Researcher: The starting design is a 64-residue minibinder against an RNA polymerase sigma subunit from Pseudomonadota.

Target: MRDEVADEQLMEFYRDGDAGAFDVLYHRHKGGLYRYLFRLCKDKSVAEELFQDVWSNIIRSRERYQPAAKFSTFLYQVAHNRLIDHIRRKPELALSLDVEDEDCDSLADRIPADAGGQPEIQVERKRLIERLVENIAALPALQREAFLLREEAGLSLEEIAMATGVTPETAKSRLRYAVAKLRDGLRGLV

Starting design: LNLEGLNFEERPLAILRHRAKEDFKIDDKVVAEAKAKGEDPVRALEIFFVSQNPERVLGSVLFN

Modelled complex:
């Protein structure tokens, strides 16, 4: 029964004194949030630290949350901000956030028109999974983030833009380049 | 875990810290198994994540 209550209603219940409502919110989002953090920072202990920091921030910010925005958008906005702050404090991690977005336009432009139809997938499941993991990990960090926000959080382009503090055009470009690179990386398996 | 005396903000934080051990238990096992095999534990955990539902990731890539 509680599984049918919207996230926004659960936040209102929590704000009004229902601690169990927070537990439902946590349970719904814990997996996607952790995978997002881990796959961007690639360090399990850092991801766990950020994961707890994000939830602590949600608890402290409960009255700031506006019902007009989806809870998941707000959750991942907090997550993005905490992740960026962490990365900016460690110069070796900051290199992975360099503006590599600008060097990816040519790949999307080079996709042949006759590749618009997708071939039937006949590859071994193990090889496909390994190729996906490698290709996602090789994405520039900001493109990988946009992809993960759609994949793990279910955010729309507008919501990705809101969560990452960029224009909808920038969010669209990041996601388009990410998908194009991932498609190209699967070409040898299809 | 002692929740007595904790206020409205402190209770969820205490529950969160207590639950973190259980929530990451399977991931810790994946990492430990990879290390025992001499494999990259970050890659092993990423493979584990995608393996849970590869069709979700494929749908995002192939049909969007």
């Amino acid at each position: 029964m509680r599984d049918e209550v919207a996230d926004e209603q659960l936040m209102e219940f929590y704000r009004d004194g229902d601690a169990g409502a927070f537990d439902v919110l946590y349970h719904r989002h814990k997996g996607g949030l952790y995978r997002y953090l881990f796959r961007l920072c690639k360090d399990k202990s850092v991801a766990e630290e950020l994961f707890q920091d994000v939830w602590s921030n949600i608890i402290r910010s409960r009255e700031r949350y506006q019902p007009a925005a989806k809870f998941s958008t707000f959750l991942y906005q907090v997550a993005h901000n905490r992740l960026i702050d962490h990365i900016r404090r460690k110069p070796e991690l900051a290199l992975s956030l360099d503006v590599e977005d600008e060097d990816c336009d040519s790949l999307a432009d080079r996709i042949p028109a006759d590749a618009g139809g997708q071939p039937e997938i006949q590859v071994e499941r193990k090889r496909l999974i390994e190729r996906l993991v490698e290709n996602i990990a090789a994405l520039p960090a900001l493109q990988r983030e946009a992809f993960l926000l759609r994949e793990e959080a279910g955010l729309s382009l507008e919501e990705i833009a809101m969560a990452t503090g960029v224009t909808p055009e920038t969010a669209k470009s990041r996601l388009r380049y990410a998908v194009a690179k991932l498609r190209d990386g699967l070409r040898g398996l299809v | 875990l002692n929740l007595e005396g904790l206020n409205f903000e402190e209770r969820p934080l205490a529950i969160l810290r207590h639950r973190a051990k259980e929530d990451f238990k399977i991931d810790d096992k994946v990492v430990a198994e990879a290390k025992a095999k001499g494999e990259d534990p970050v890659r092993a955990l990423e493979i584990f994540f995608v393996s849970q539902n590869p069709e979700r990731v494929l749908g995002s890539v192939l049909f969007n």

How does it sit?

Modeller: The structures and outcomes here are all computed, not measured. The binder's first helix lays F8, P12, L13, L16 and F24 along a target surface that includes Y14, Y26, Y34, W55 and I59. Its second helix runs from target F38 past I129 and V133 to F147 and R183.

Researcher: Round one makes N53H and P54Y in helix 2. N53 has no steady target contact, while P54 rests on target R125 and I129. Is this predicted to bind better than the start?

Modeller: Yes, it becomes the running best. H53 hydrogen-bonds to target R35, and Y54 adds target L128 to proline's contacts. Either could help, as could removing a proline from a helix.

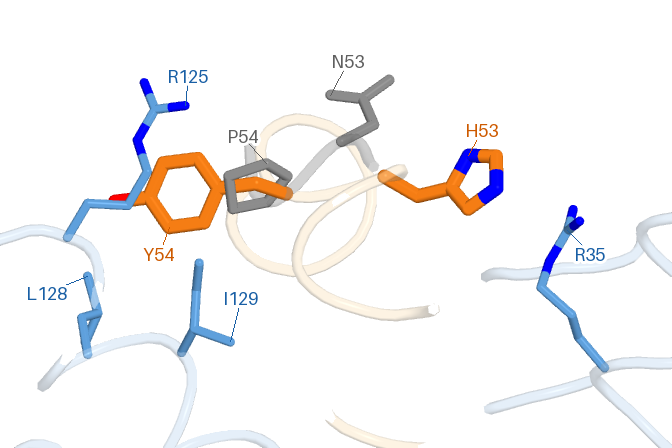
N53H and P54Y by target R35, R125, L128 and I129, with old side chains gray, new ones orange and target residues blue. Only one of the repeated predictions is pictured each time, with dashes for its possible hydrogen bonds; a bond that most other predictions lack is treated as absent in the text.

Researcher: Next come L16V, R19K and F63T. L16 touches target Y26 and W55, R19 pairs with target D23, and F63 grazes target R183. Is modelled binding weaker or stronger?

Modeller: Neither, so the running best stands. V16 adds target F22, K19 keeps the salt bridge, and T63 stays peripheral. The main interactions seem preserved.

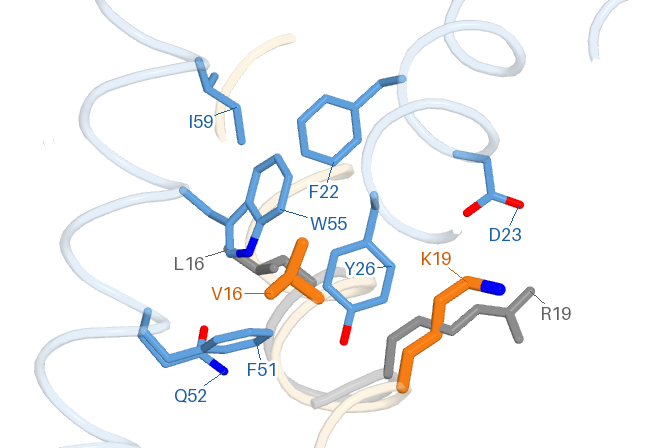
L16V and R19K by target F22, D23, Y26 and W55.

Researcher: Binder D27, in helix 1, only brushes target Y34 and K44. Tell me what D27P does to predicted affinity.

Modeller: Leaves it about unchanged, so it isn't adopted. P27 settles against target Y34 while binder L45 loses target K44, perhaps an even trade.

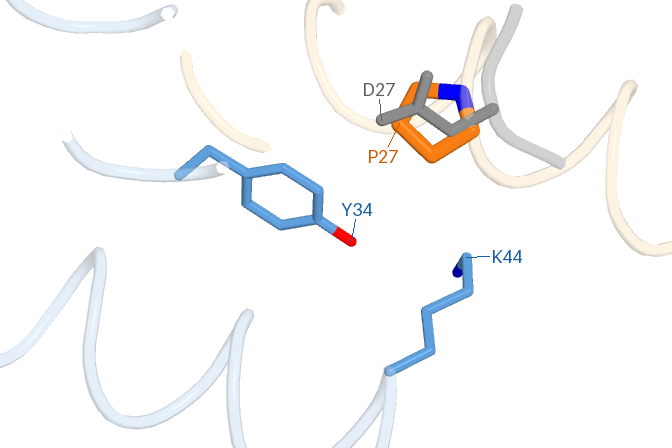
D27P by target Y34 and K44.

Researcher: Binder L58 leans on target L128. With L58W, is computed binding up, down or flat?

Modeller: Far down, so leucine stays. Tryptophan keeps target L128 and reaches L186 and V190, but binder V50 loses target L132. The bulky ring may disturb how helix 2 sits.

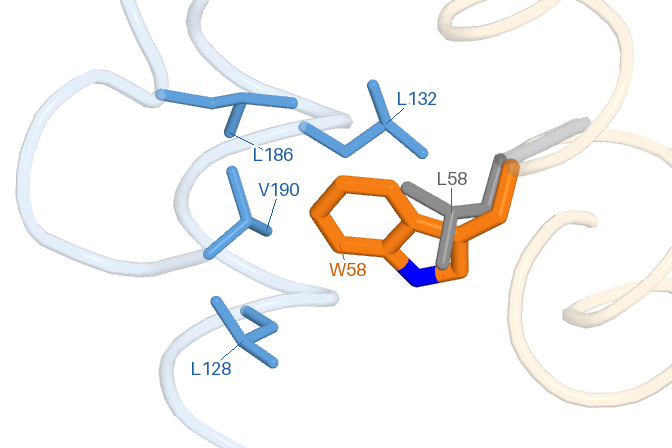
L58W by target L128, L132, L186 and V190.

Researcher: Binder R17 and E55 skim target Q52 and R125, respectively. What's the expected effect of R17T with E55Y?

Modeller: Neutral, and neither is kept. T17 has no steady contact, and Y55 hydrogen-bonds to target R125. A bond at the rim may gain little over one to water.

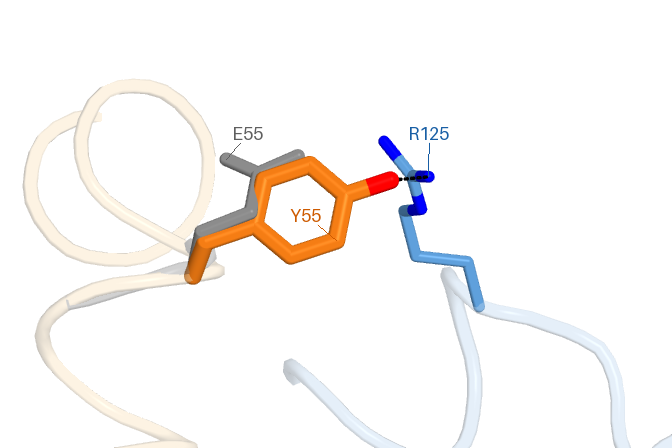
E55Y by target R125.

Researcher: Now I47V and L62I. I47 contacts target V133, and L62 has a backbone hydrogen bond with target R183. Do they improve on the running best?

Modeller: No, they're predicted to be on par, so both are dropped. Both contacts persist, as one might expect from similar hydrophobic side chains.

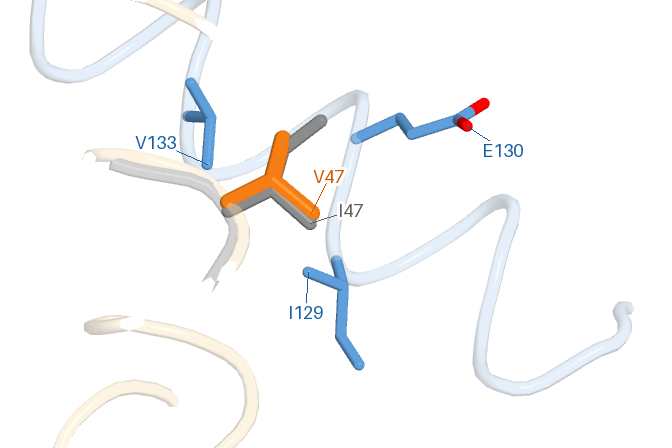
I47V by target I129, E130 and V133.

Researcher: This round combines L16V, F49E and V50F. L16 meets target Y26 and W55; F49 covers target Y34, R35 and F38; V50 sits against target I129, L132 and V133. Weaker or stronger?

Modeller: Much weaker in the prediction, and none is retained. E49 loses both aromatic partners, though it gains a backbone hydrogen bond with target R39. F50 adds target R39 and I136, and V16 again adds target F22. Since L16V was tolerated earlier, I suspect charge on the aromatic patch or crowding at binder position 50.

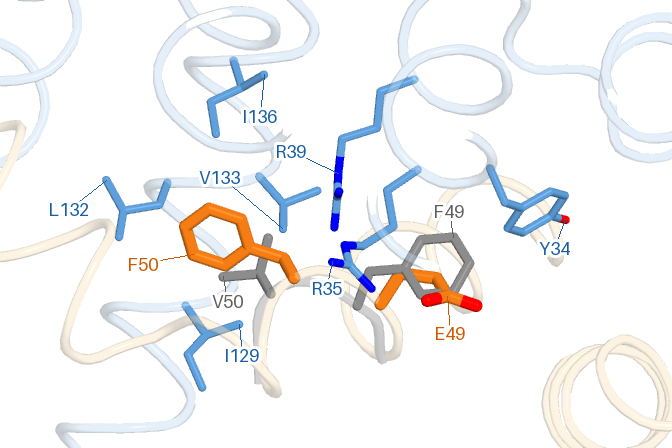
F49E and V50F by target Y34, R35, R39, I129, L132 and V133.

Researcher: In the running best, binder P12 touches target I59. What does P12Q do to modelled affinity?

Modeller: Raises it, and Q12 is carried forward. It keeps target I59 and both contacts and hydrogen-bonds to target Y14. Nearby, binder E9 and L13 gain target R60. The amide probably suits the tyrosine, and losing proline may steady helix 1.

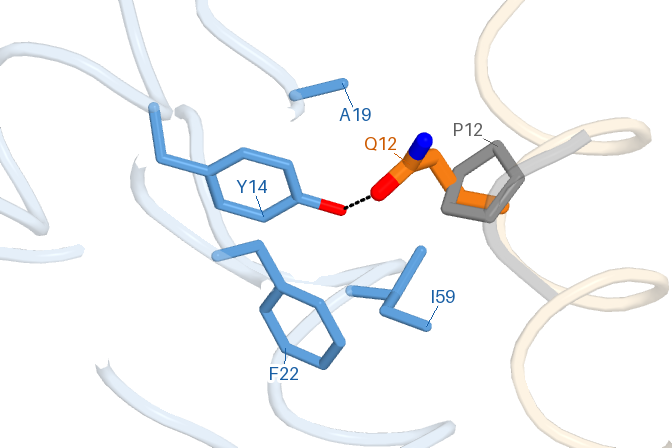
P12Q by target Y14, A19, F22 and I59.

Researcher: Take R19K with S51T. R19 contacts target D23 and Y26, while S51 scarcely reaches target I129. Up, down or flat?

Modeller: Predicted binding is flat, so nothing changes. K19 keeps both partners and T51 closes onto target I129, apparently too small an addition to matter.

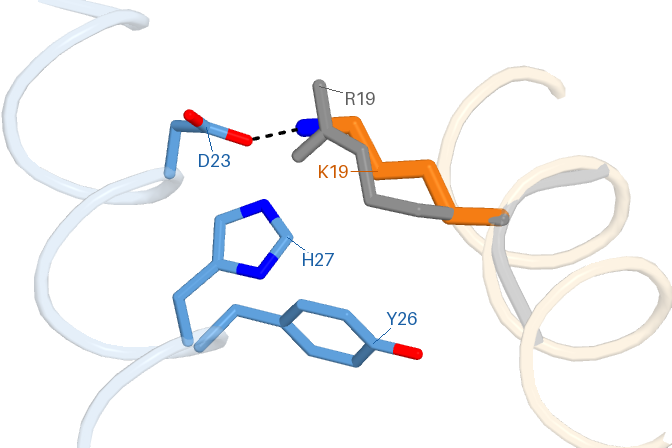
R19K by target D23, Y26 and H27.

Researcher: Consider Q12N, R17M and F24P. Q12 engages target Y14 and I59, R17 grazes target Q52, and F24 lies against target Y34, E48 and F51. What's the computed effect?

Modeller: Strongly negative, so all are discarded. N12 keeps target Y14 but loses I59, and M17 contacts target Q52 and S56. P24 keeps its neighbours and adds a backbone hydrogen bond with target K44. Trading an aromatic ring for proline within a helix may be costly, though the shorter N12 could contribute.

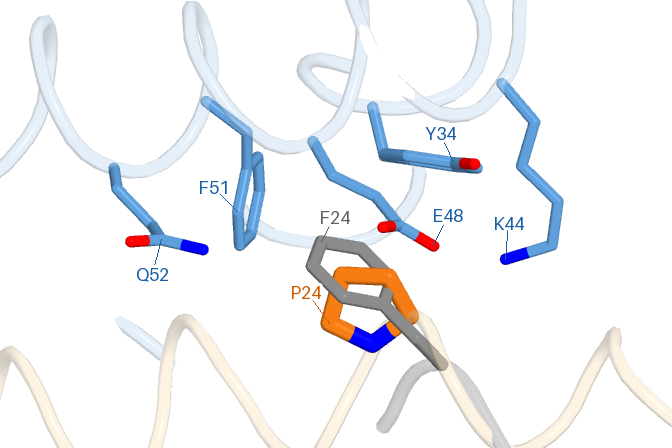
F24P by target Y34, K44, E48 and F51.

Researcher: Now R19K alone, where arginine pairs with target D23 and rests on target Y26. Is it a better binder than the running best?

Modeller: No, they're predicted to be level, and arginine stays. Lysine makes the same contacts, suggesting either positive side chain serves.

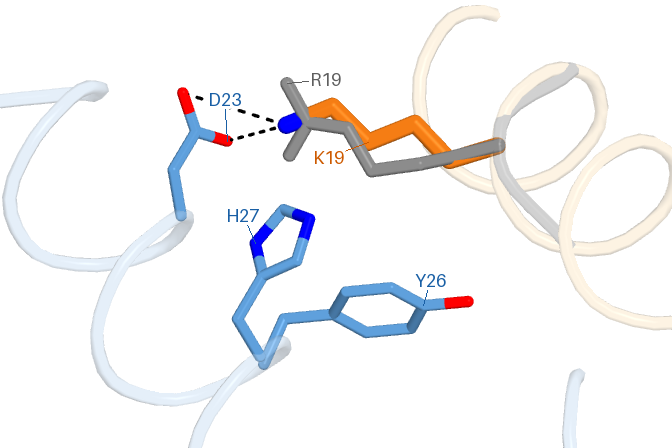
R19K by target D23, Y26 and H27.

Researcher: Binder I47 touches target V133, and binder F49 covers target Y34, R35 and F38. Weaker or stronger with I47H and F49Q?

Modeller: Weaker, as modelled, so neither is taken. H47 gains a hydrogen bond to target E134, but Q49 loses target F38, and binder V50 loses target L132 and V133. New polar contacts may not repay the lost hydrophobic packing.

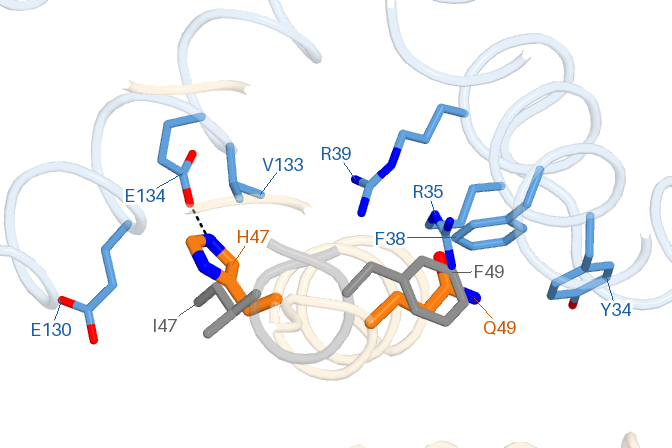
I47H and F49Q by target Y34, R35, F38, V133 and E134.

Researcher: Next are D23E, V50I and V57D. Binder D23 hydrogen-bonds to target Y26 and pairs with target K30. V50 meets target I129, L132 and V133, and V57 touches target E151. What happens to predicted affinity?

Modeller: It falls sharply, and the running best holds. E23 keeps the salt bridge but loses the hydrogen bond, I50 keeps its partners, and D57 has no steady contact. Binder L58 and S60 lose contacts too. Repulsion between D57 and target E151 is plausible, but that replacement isn't isolated.

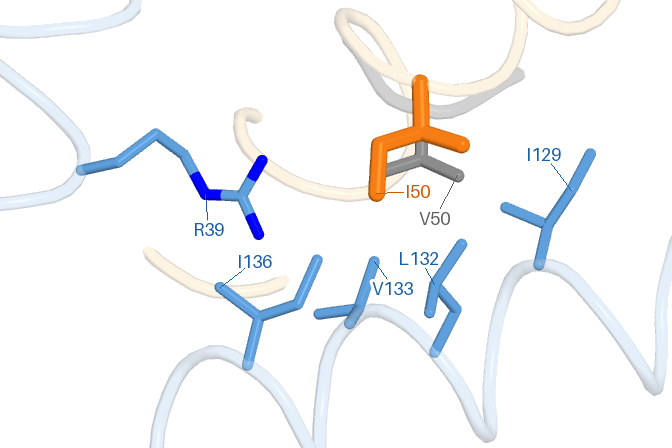
V50I by target I129, L132, V133 and I136.

Researcher: Then R17K, D23Y and D27P. R17 skims target Q52, binder D23 engages target Y26 and K30, and D27 brushes target Y34 and K44. Up, down or flat?

Modeller: Computed binding goes up, and all three join the running best. K17 remains peripheral. Y23 gives up the polar bonds to lie against target K30 and Y34, while P27 meets target Y34 and K44. D27P alone was neutral earlier, so the gain may come from Y23 or from joint packing around target Y34.

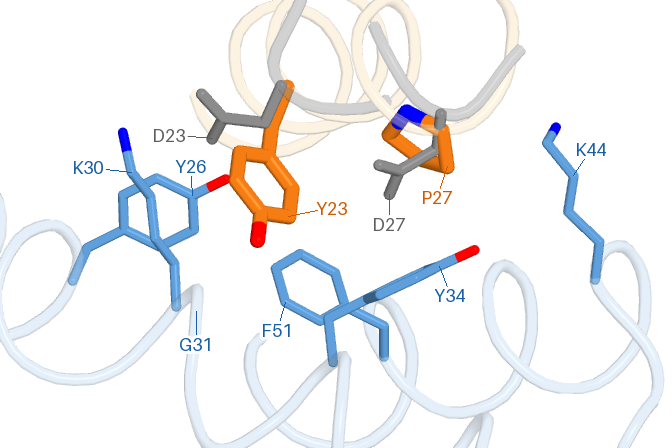
D23Y and D27P by target Y26, K30, Y34 and K44.

Researcher: Take Y23R, V57I and L62M. Y23 touches target K30 and Y34, V57 meets target E151, and L62 has its backbone bond with target R183. What's the expected effect on binding?

Modeller: Negative, so these are left out. R23 loses target Y34 and sits near positively charged target R35. I57 shifts to target L132, and M62 contacts target R183, L186 and V190. Lost aromatic packing and charge repulsion could explain the decline, though the other replacements may share responsibility.

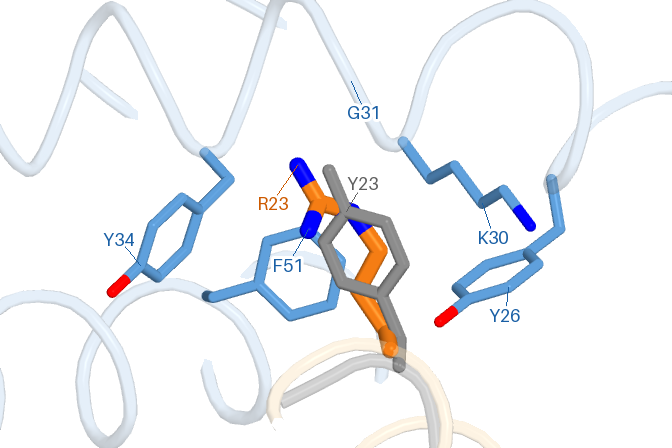
Y23R by target Y26, K30, Y34 and F51.

Researcher: Which design is best overall?

Modeller: The one carrying P12Q, R17K, D23Y, D27P, N53H and P54Y. It is predicted to bind far better than the start, with a confidently modelled interface.

Final design: LNLEGLNFEERQLAILKHRAKEYFKIPDKVVAEAKAKGEDPVRALEIFFVSQHYERVLGSVLFN

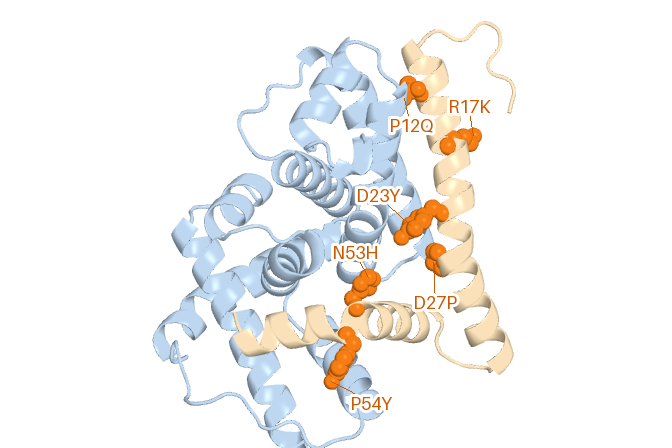
The final complex, with the target pale blue, the binder pale orange and side chains that differ from the start as orange spheres.

Researcher: What does this target want from a binder?

Modeller: On helix 1, the predictions favor glutamine at 12 against target Y14, an aliphatic side chain at 16, and arginine or lysine at 19 facing target D23. Around target Y34, they favor aromatic rings at binder positions 23 and 24, accompanied by P27.

On helix 2, they favor F49 against target Y34 and F38, modest hydrophobic side chains at 50, 57 and 58, and the H53 and Y54 pair reaching target R35 and L128.

They disfavor tryptophan at binder position 58. Judging only from combined replacements, they also caution against proline at 24, arginine at 23, glutamate or glutamine at 49, and aspartate at 57. Extra contacts seem to help little when the existing hydrophobic fit is lost.